The target is a nucleotidyltransferase from Cyanobacteriota.

Target sequence: MSSRTWKLRVRDILIAIESIRQRTSGLTYEAFSKNETLVDSILYKYVVIGEAARQIPEEIQKLAPDVPWRLMNDIRNVIAHEYFQVRLDIVWQGIHEELPLLVEPLQHLLESEAED

Starting nanobody, numbered sequentially along the chain: EVQLQASGGGLVQAGGSLRLSCAASGRLSPFRLDAWFRQAPGKEREFVTAIASRSGYTSYTDSVKGRFTISRDNAKNTVYLEMNSLKPEDTAVYYCATGQSFLGLSVDPSNSYYYWGQGTQVTVSS

The predicted pose of the binder on its target:
């Protein structure tokens, strides 16, 4: 019962990361930063990632200690309260340098024998 | 278990330069946030600068902008602080610290740093 719920949330994160990759594939930073609709859609996916992470129990999060769970849990609040302070160069760097680093540890977490 | 070793402090005349180093060992997060803080005698420890490991995002307190530069050598697991145009008010014990950053979140929060090095003394004479 509970194990299906947190595994679904982990898959939600992985799906969001892949969606971001697909939507930004082949773009330059300049093209990304000038496409307001695309930027908004990427920021929404960041919120999805944060919301899904927040719903994963802390005992499960501890099984993947390299994942920055505490900061991921806060993504929704930061974007909602500080939207105009979000630097697009940092968002762009996150797409290419940080989000991909989540994939392997999250996939390993799905293969875990831990009970939800 | 991260261990940080700060070095490079010393005595320098006003207008001079120093380069501080912070060597890290142990299990380092790929999302680490590395920073320098300083504490002058009788004052509270204050933030100086930080660098996020993956994004390269940097932040500086206003009093050091244009004079100090933070950088990282990933191969050596070492963070540097290049200090130029030093002033007597820069006199302090300088501490390196590491924590986490993700998507540029919380670059400045003082409670984002989990591991601290021993300080290195910087003294700037007039």
């Amino acid at each position: 019962m509970s194990s299906r719920t947190w595994k679904l949330r982990v898959r939600d994160i992985l799906i969001a990361i892949e969606s971001i990759r697909q939507r930004t594939s082949g773009l330059t930073y300049e093209a990304f930063s000038k496409n307001e609709t695309l930027v908004d859609s990427i920021l929404y996916k960041y919120v999805v990632i944060g919301e899904a992470a927040r719903q994963i129990p802390e005992e499960i999060q501890k099984l993947a200690p390299d994942v920055p769970w505490r900061l991921m849990n806060d993504i929704r609040n930061v974007i909602a309260h500080e939207y105009f302070q979000v630097r697009l160069d940092i968002v762009w760097q996150g797409i290419h340098e940080e989000l991909p680093l989540l994939v392997e540890p999250l996939q390993h977490l799905l293969e875990s024998e831990a009970e939800d | 278990e991260v261990q940080l070793q700060a070095s490079g402090g010393g005595l320098v005349q006003a207008g001079g330069s120093l380069r501080l180093s912070c060597a890290a060992s142990g299990r380092l997060s790929p999302f680490r946030l590395d920073a320098w803080f300083r504490q002058a005698p009788g004052k509270e420890r204050e933030f100086v600068t930080a660098i996020a490991s993956r994004s390269g995002y940097t932040s500086y307190t206003d009093s050091v902008k244009g004079r100090f530069t933070i950088s990282r050598d990933n191969a050596k697991n070492t963070v540097y602080l290049e200090m130029n145009s030093l002033k007597p008010e820069d006199t302090a014990v300088y501490y390196c610290a590491t924590g986490q950053s993700f998507l540029g979140l919380s670059v400045d929060p003082s409670n984002s740093y989990y591991y601290w090095g021993q300080g290195t003394q910087v003294t700037v004479s007039s």

All structures and outcomes here are computational predictions, and none has been confirmed by experiment.

## Design 1: S55T+G56S

With S55T+G56S in place, the binder is predicted to far outperform the starting nanobody, the initial template. In CDR2, T55 rests against target Q93 as the serine did. G56 had no stable contact, whereas S56 hydrogen-bonds to Q93 through both backbone and side chain. A small hydroxyl suits a glutamine partner and may explain the gain, though neither substitution is tested alone. This design becomes the template.

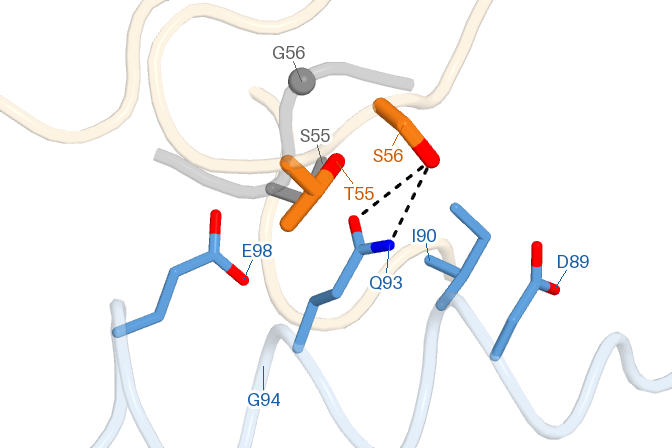
S55T+G56S near target I90, Q93 and G94, with old side chains in gray, new ones in orange and target residues in blue. Each close-up shows one of several predicted models, with close polar atoms joined by dashes; some don't hold up in repeat predictions, and the text doesn't count them.

## Design 2: Y57S+S106Y

Against the template, the Y57S+S106Y variant loses on predicted affinity. Shortening CDR2 residue 57 removes its contact with target I90, and binder T55 and S56 also let go of target Q93. In CDR3, S106 only grazed target L71 and V78, and the tyrosine finds no lasting partner in this model. The weakened CDR2 contact is a plausible cause, and the template stays.

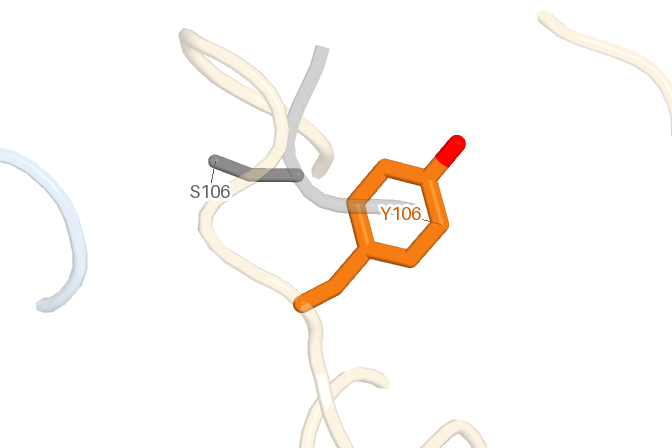
S106Y, with the old binder laid onto the new pose and no target residue close enough to draw.

## Design 3: P30S+S56G

The substitution set P30S+S56G is predicted to fall far below the template, which is kept. In CDR1, P30 lay against target L101, which the more polar serine hardly reaches. Returning binder position 56 to glycine removes the hydrogen bonds to target Q93. This fits a useful role for S56, although losing the rigid, nonpolar proline may matter too.

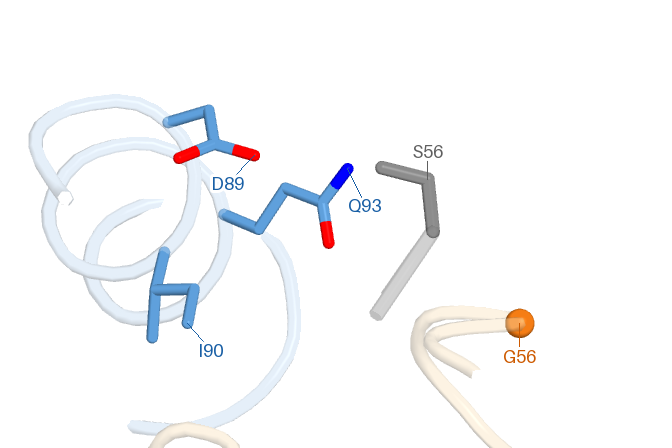
S56G beside target D89, I90 and Q93.

## Design 4: S101Y+S106Y+P109D+S112Y

With S101Y+S106Y+P109D+S112Y in place, the binder is predicted to outperform the template. The replaced CDR3 serines had little or no contact with the target. Now Y101 leans on target E98, Y106 covers target L71 and D74, and Y112 lies against target R70 and L71 while hydrogen-bonding to D74. Binder position 109 has no stable contact before or after.

Tyrosine offers a broad ring and a hydroxyl, which probably suits this helical surface of mixed nonpolar and charged residues. Y106 made no such contacts in design 2, so its fit seems to depend on its surroundings. Elsewhere, binder T55 shifts from target Q93 to E97, and S56 loses its backbone bond to Q93. The whole set is carried forward as the new template.

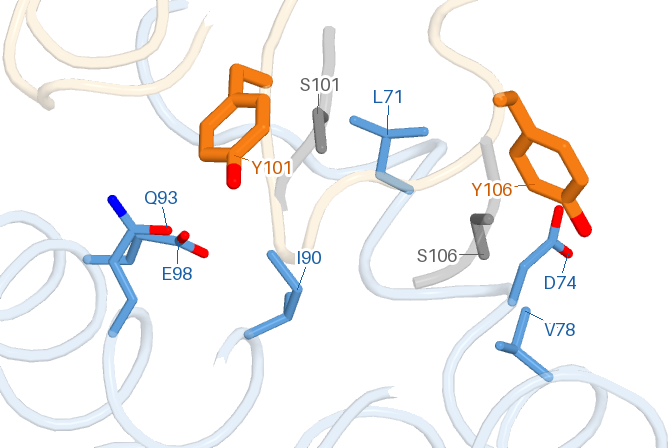
S101Y and S106Y among target L71, D74, V78 and E98.

## Design 5: Y57F+F102H+G104E+N111R

Against the template, the Y57F+F102H+G104E+N111R variant loses heavily on predicted affinity. No reliable bound arrangement emerges, so its contacts cannot be read. In the template, CDR3 residue F102 sits among target P68, L71, M72, I75, E98, L99 and L102, a largely hydrophobic pocket that polar histidine would probably suit poorly. The other substitutions could contribute: binder Y57 and G104 skim target Q93 and I90, respectively, and the N111 backbone bonds to target R70. The template is unchanged.

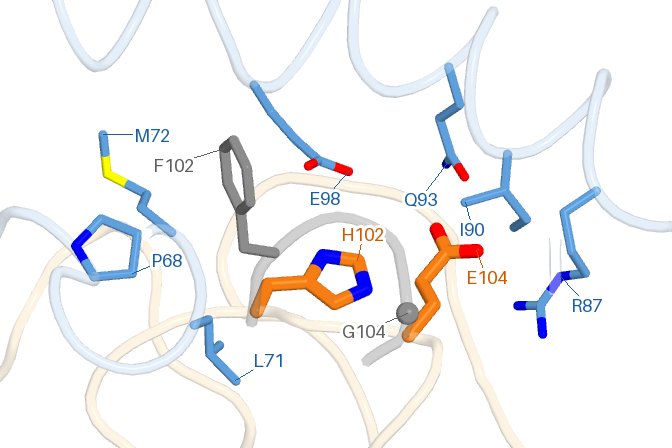
F102H and G104E laid onto the template's pose, near target P68, L71, M72, I90 and E98.

## Design 6: F31V+Y106H

The pair F31V+Y106H is expected to bind less well than the template and is dropped. In CDR1, F31 spans target P68, E98, L101 and L102, but valine reaches only L101. Binder F102 also loses touch with target E98 and L102. H106 keeps the tyrosine's contact with target L71 and hydrogen-bonds to D74, so the short side chain at 31 looks the likelier cause.

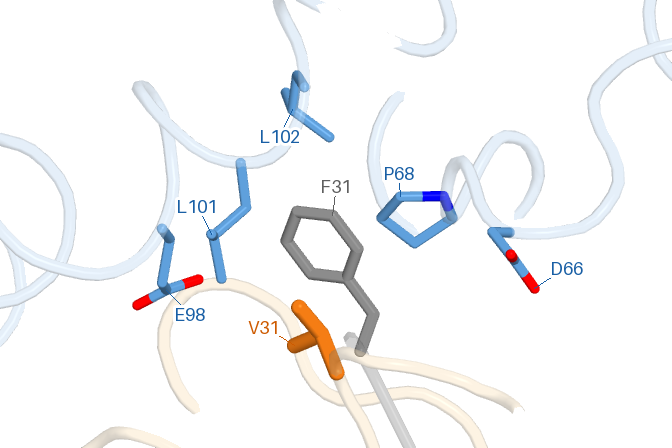
F31V facing target P68, E98, L101 and L102.

## Design 7: S29K+Q100M

With S29K+Q100M in place, the binder is predicted to roughly match the template. In CDR1, K29 adds a salt bridge to target D66, which the serine already touched. In CDR3, M100 gives up the glutamine's hydrogen bonds to the backbone of target P65 and D66, and instead lies along D66, V67 and P68. Binder Y112 also loses its bond to target D74. Gains and losses may cancel, and neither substitution is kept.

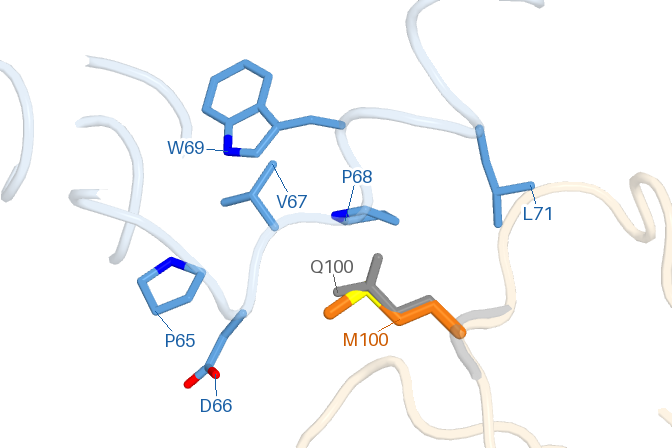
Q100M along the target loop of P65, D66, V67 and P68.

## Design 8: F31L+L103G+Y106S+Y112S

Against the template, the F31L+L103G+Y106S+Y112S variant loses by a wide margin on predicted affinity. L31 retains the phenylalanine's partners. G103 keeps the backbone hydrogen bond to target E98 but has no side chain to meet target Y46. The serines at 106 and 112 give up the tyrosines' contacts with target R70, L71 and D74. Stripping so much bulk from CDR3 probably accounts for the drop, and the template stays.

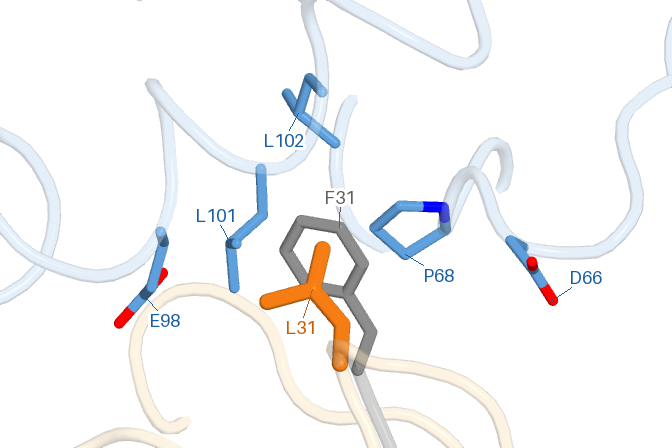
F31L beside target P68, E98, L101 and L102.

## Design 9: R54S+Y101W

The substitution set R54S+Y101W ranks below the template in predicted binding and is set aside. CDR2 position 54 only brushes the target with either residue, near L101. W101 keeps the tyrosine's contact with target E98, adds a hydrogen bond to it and reaches target I90, while binder P30 slips off target D66. These contacts do not clearly explain the loss.

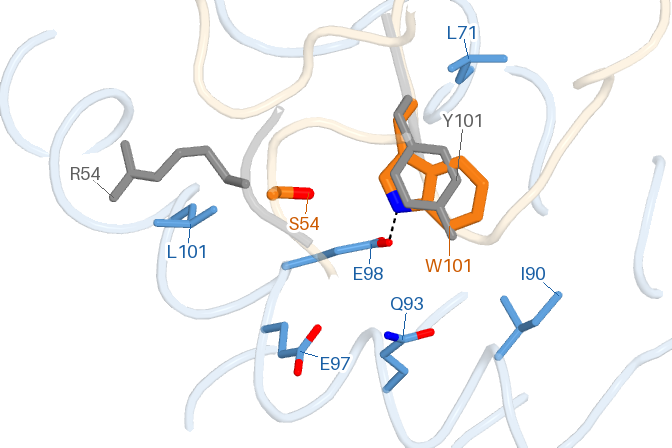
Y101W and R54S near target I90, E97, E98 and L101.

## Design 10: F31M+L103N

With F31M+L103N in place, the binder is predicted to perform about as well as the template. Methionine, long and nonpolar, reaches the same target residues as F31. N103 trades contact with target Y46 for I75 and preserves the backbone bond to target E98. This suggests that position 31 needs no aromatic ring and that 103 can accept a neutral polar side chain. The template is retained.

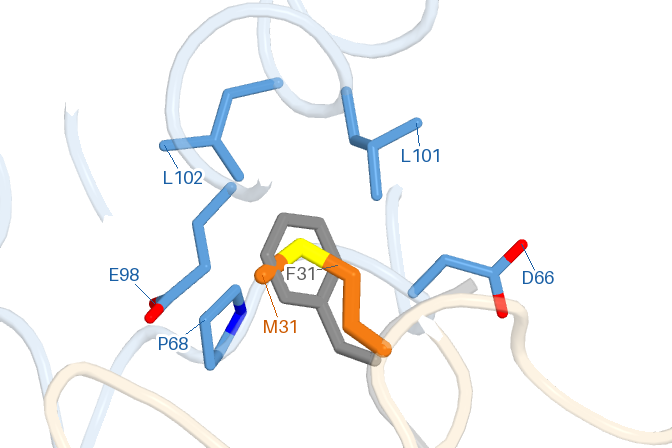
F31M against target P68, E98, L101 and L102.

## Design 11: Y57N+F102Y+L105G+Y114W

Against the template, the Y57N+F102Y+L105G+Y114W variant loses badly on predicted affinity, and the model cannot place it with confidence. F102Y would push a hydroxyl into the mostly nonpolar pocket, and L105G removes a side chain that covers target L71 and V78. Binder Y114, which rests on target R70, and the peripheral Y57 change too, so the cause cannot be singled out. None of these is carried forward.

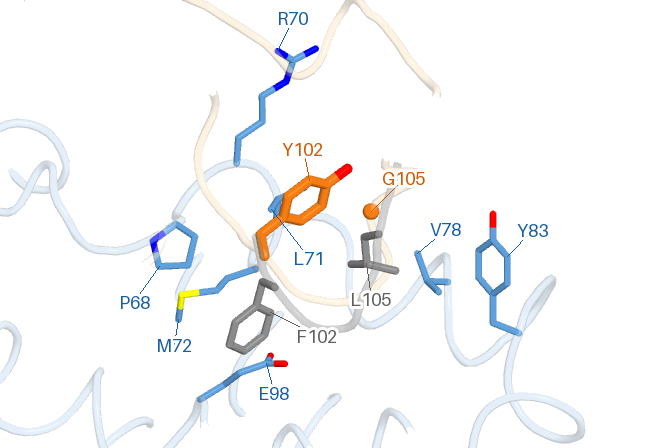
F102Y and L105G laid onto the template's pose, near target P68, L71, M72 and V78.

## Design 12: Y101G+L103M+Y106S+N111D

The set Y101G+L103M+Y106S+N111D is predicted to bind far more weakly than the template, which stays. M103 maintains the contacts with target Y46 and E98 and adds V91, while D111 keeps the backbone bond to target R70. However, G101 no longer meets target E98, and S106 leaves D74 and only grazes L71. As in design 8, losing CDR3 tyrosines is a likely cause, and glycine may also loosen the loop.

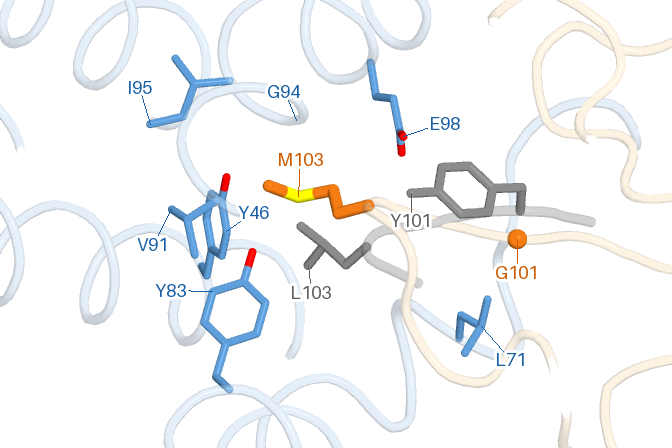
L103M and Y101G near target Y46, L71, V91 and E98.

## Design 13: S29A+F31V+L103E+L105I

With S29A+F31V+L103E+L105I in place, the binder is predicted to fall far short of the template, and no dependable complex is modelled. F31V shortens a side chain that lost reach in design 6, and L103E would put a negative charge near target E98, where repulsion is plausible. Changes to binder S29, beside target D66, and L105, over target L71 and V78, may add to the effect. The template is kept.

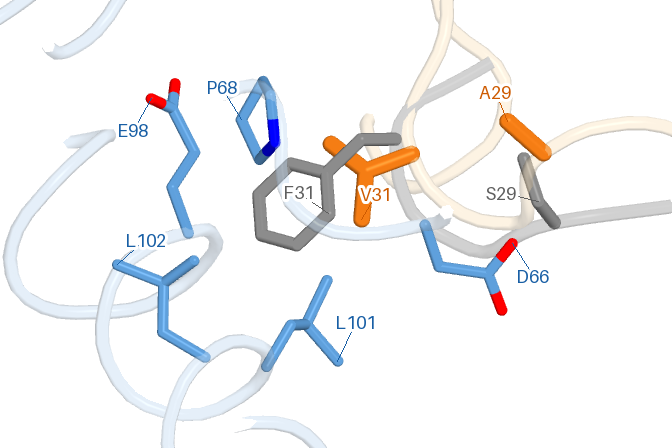
F31V and S29A laid onto the template's pose, near target D66, P68 and L101.

## Design 14: T55H+Q100W+G104L+Y106W

Against the template, the T55H+Q100W+G104L+Y106W variant loses substantially on predicted affinity and is dropped. H55 moves from target E97 to hydrogen-bond with Q93, L104 remains marginal like the glycine, and W106 adds target V78 to the tyrosine's contacts. W100 still touches target P68 but forfeits the bonds to the P65 and D66 backbone, and binder L105 leaves target L71. Design 7 tolerated losing those bonds, so the added bulk may instead be distorting CDR3.

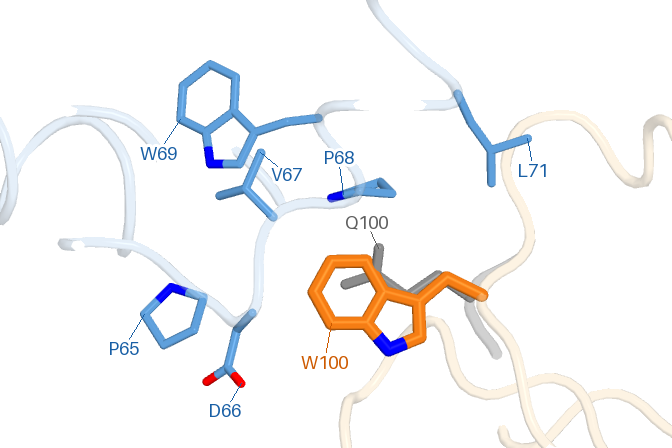
Q100W beside target P65, D66, V67 and P68.

## Design 15: L103F+Y112H

The pair L103F+Y112H is predicted to stand about level with the template. F103 keeps the leucine's contacts and extends to the nonpolar target residues I75 and V91. H112 holds on to target L71 but loses R70 and the bond to D74, and binder N111 loses its backbone bond to R70. Better packing at one site may offset the losses at the other, and the template stays.

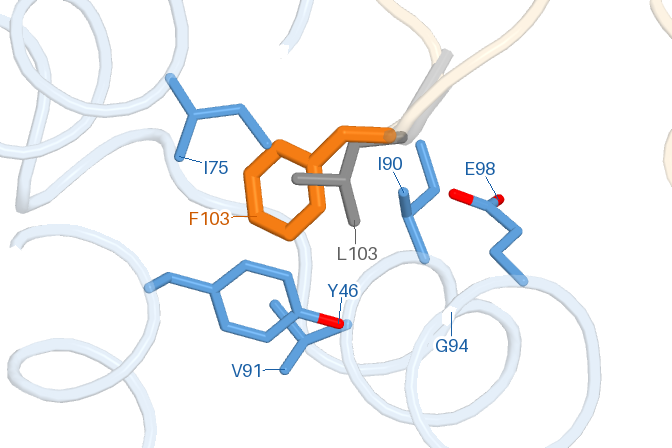
L103F among target Y46, I75, V91 and E98.

## What the predictions favor

The best overall is design 4, which carries S55T+G56S+S101Y+S106Y+P109D+S112Y. It has a confidently modelled interface and is predicted to bind far better than the starting nanobody.

Final sequence: EVQLQASGGGLVQAGGSLRLSCAASGRLSPFRLDAWFRQAPGKEREFVTAIASRTSYTSYTDSVKGRFTISRDNAKNTVYLEMNSLKPEDTAVYYCATGQYFLGLYVDDSNYYYYWGQGTQVTVSS

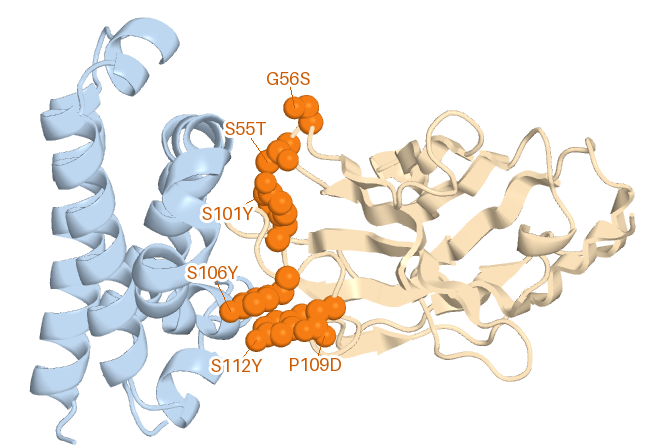
The final complex, with the target in pale blue, the binder in pale orange and side chains that differ from the start as orange spheres.

The predictions favor a nonpolar core built on binder F102, in the pocket around target L71, M72, I75 and L99. Beside it, binder position 31 needs a long hydrophobic side chain, such as phenylalanine or methionine, to span target P68, L101 and L102, while L105 covers target L71 and V78. Binder position 103 bonds to target E98 through its backbone, and leucine, asparagine and phenylalanine all appear in designs of similar standing.

Around this core, the predictions favor tyrosines at binder positions 101, 106 and 112, facing target E98, R70, L71 and D74. Small hydroxyl residues at 55 and 56 are favored as a pair near target Q93 and E97, although S56 is not a firm contact in the final model. Binder R27 and Q100 provide polar links to the target loop around D66.

The changes to avoid, all inferred from combined substitutions, are added polarity at 102, valine at 31, glycine or glutamate at 103, shrinking the new CDR3 tyrosines to serine or glycine, and enlarging several CDR3 residues at once around 100, 104 and 106.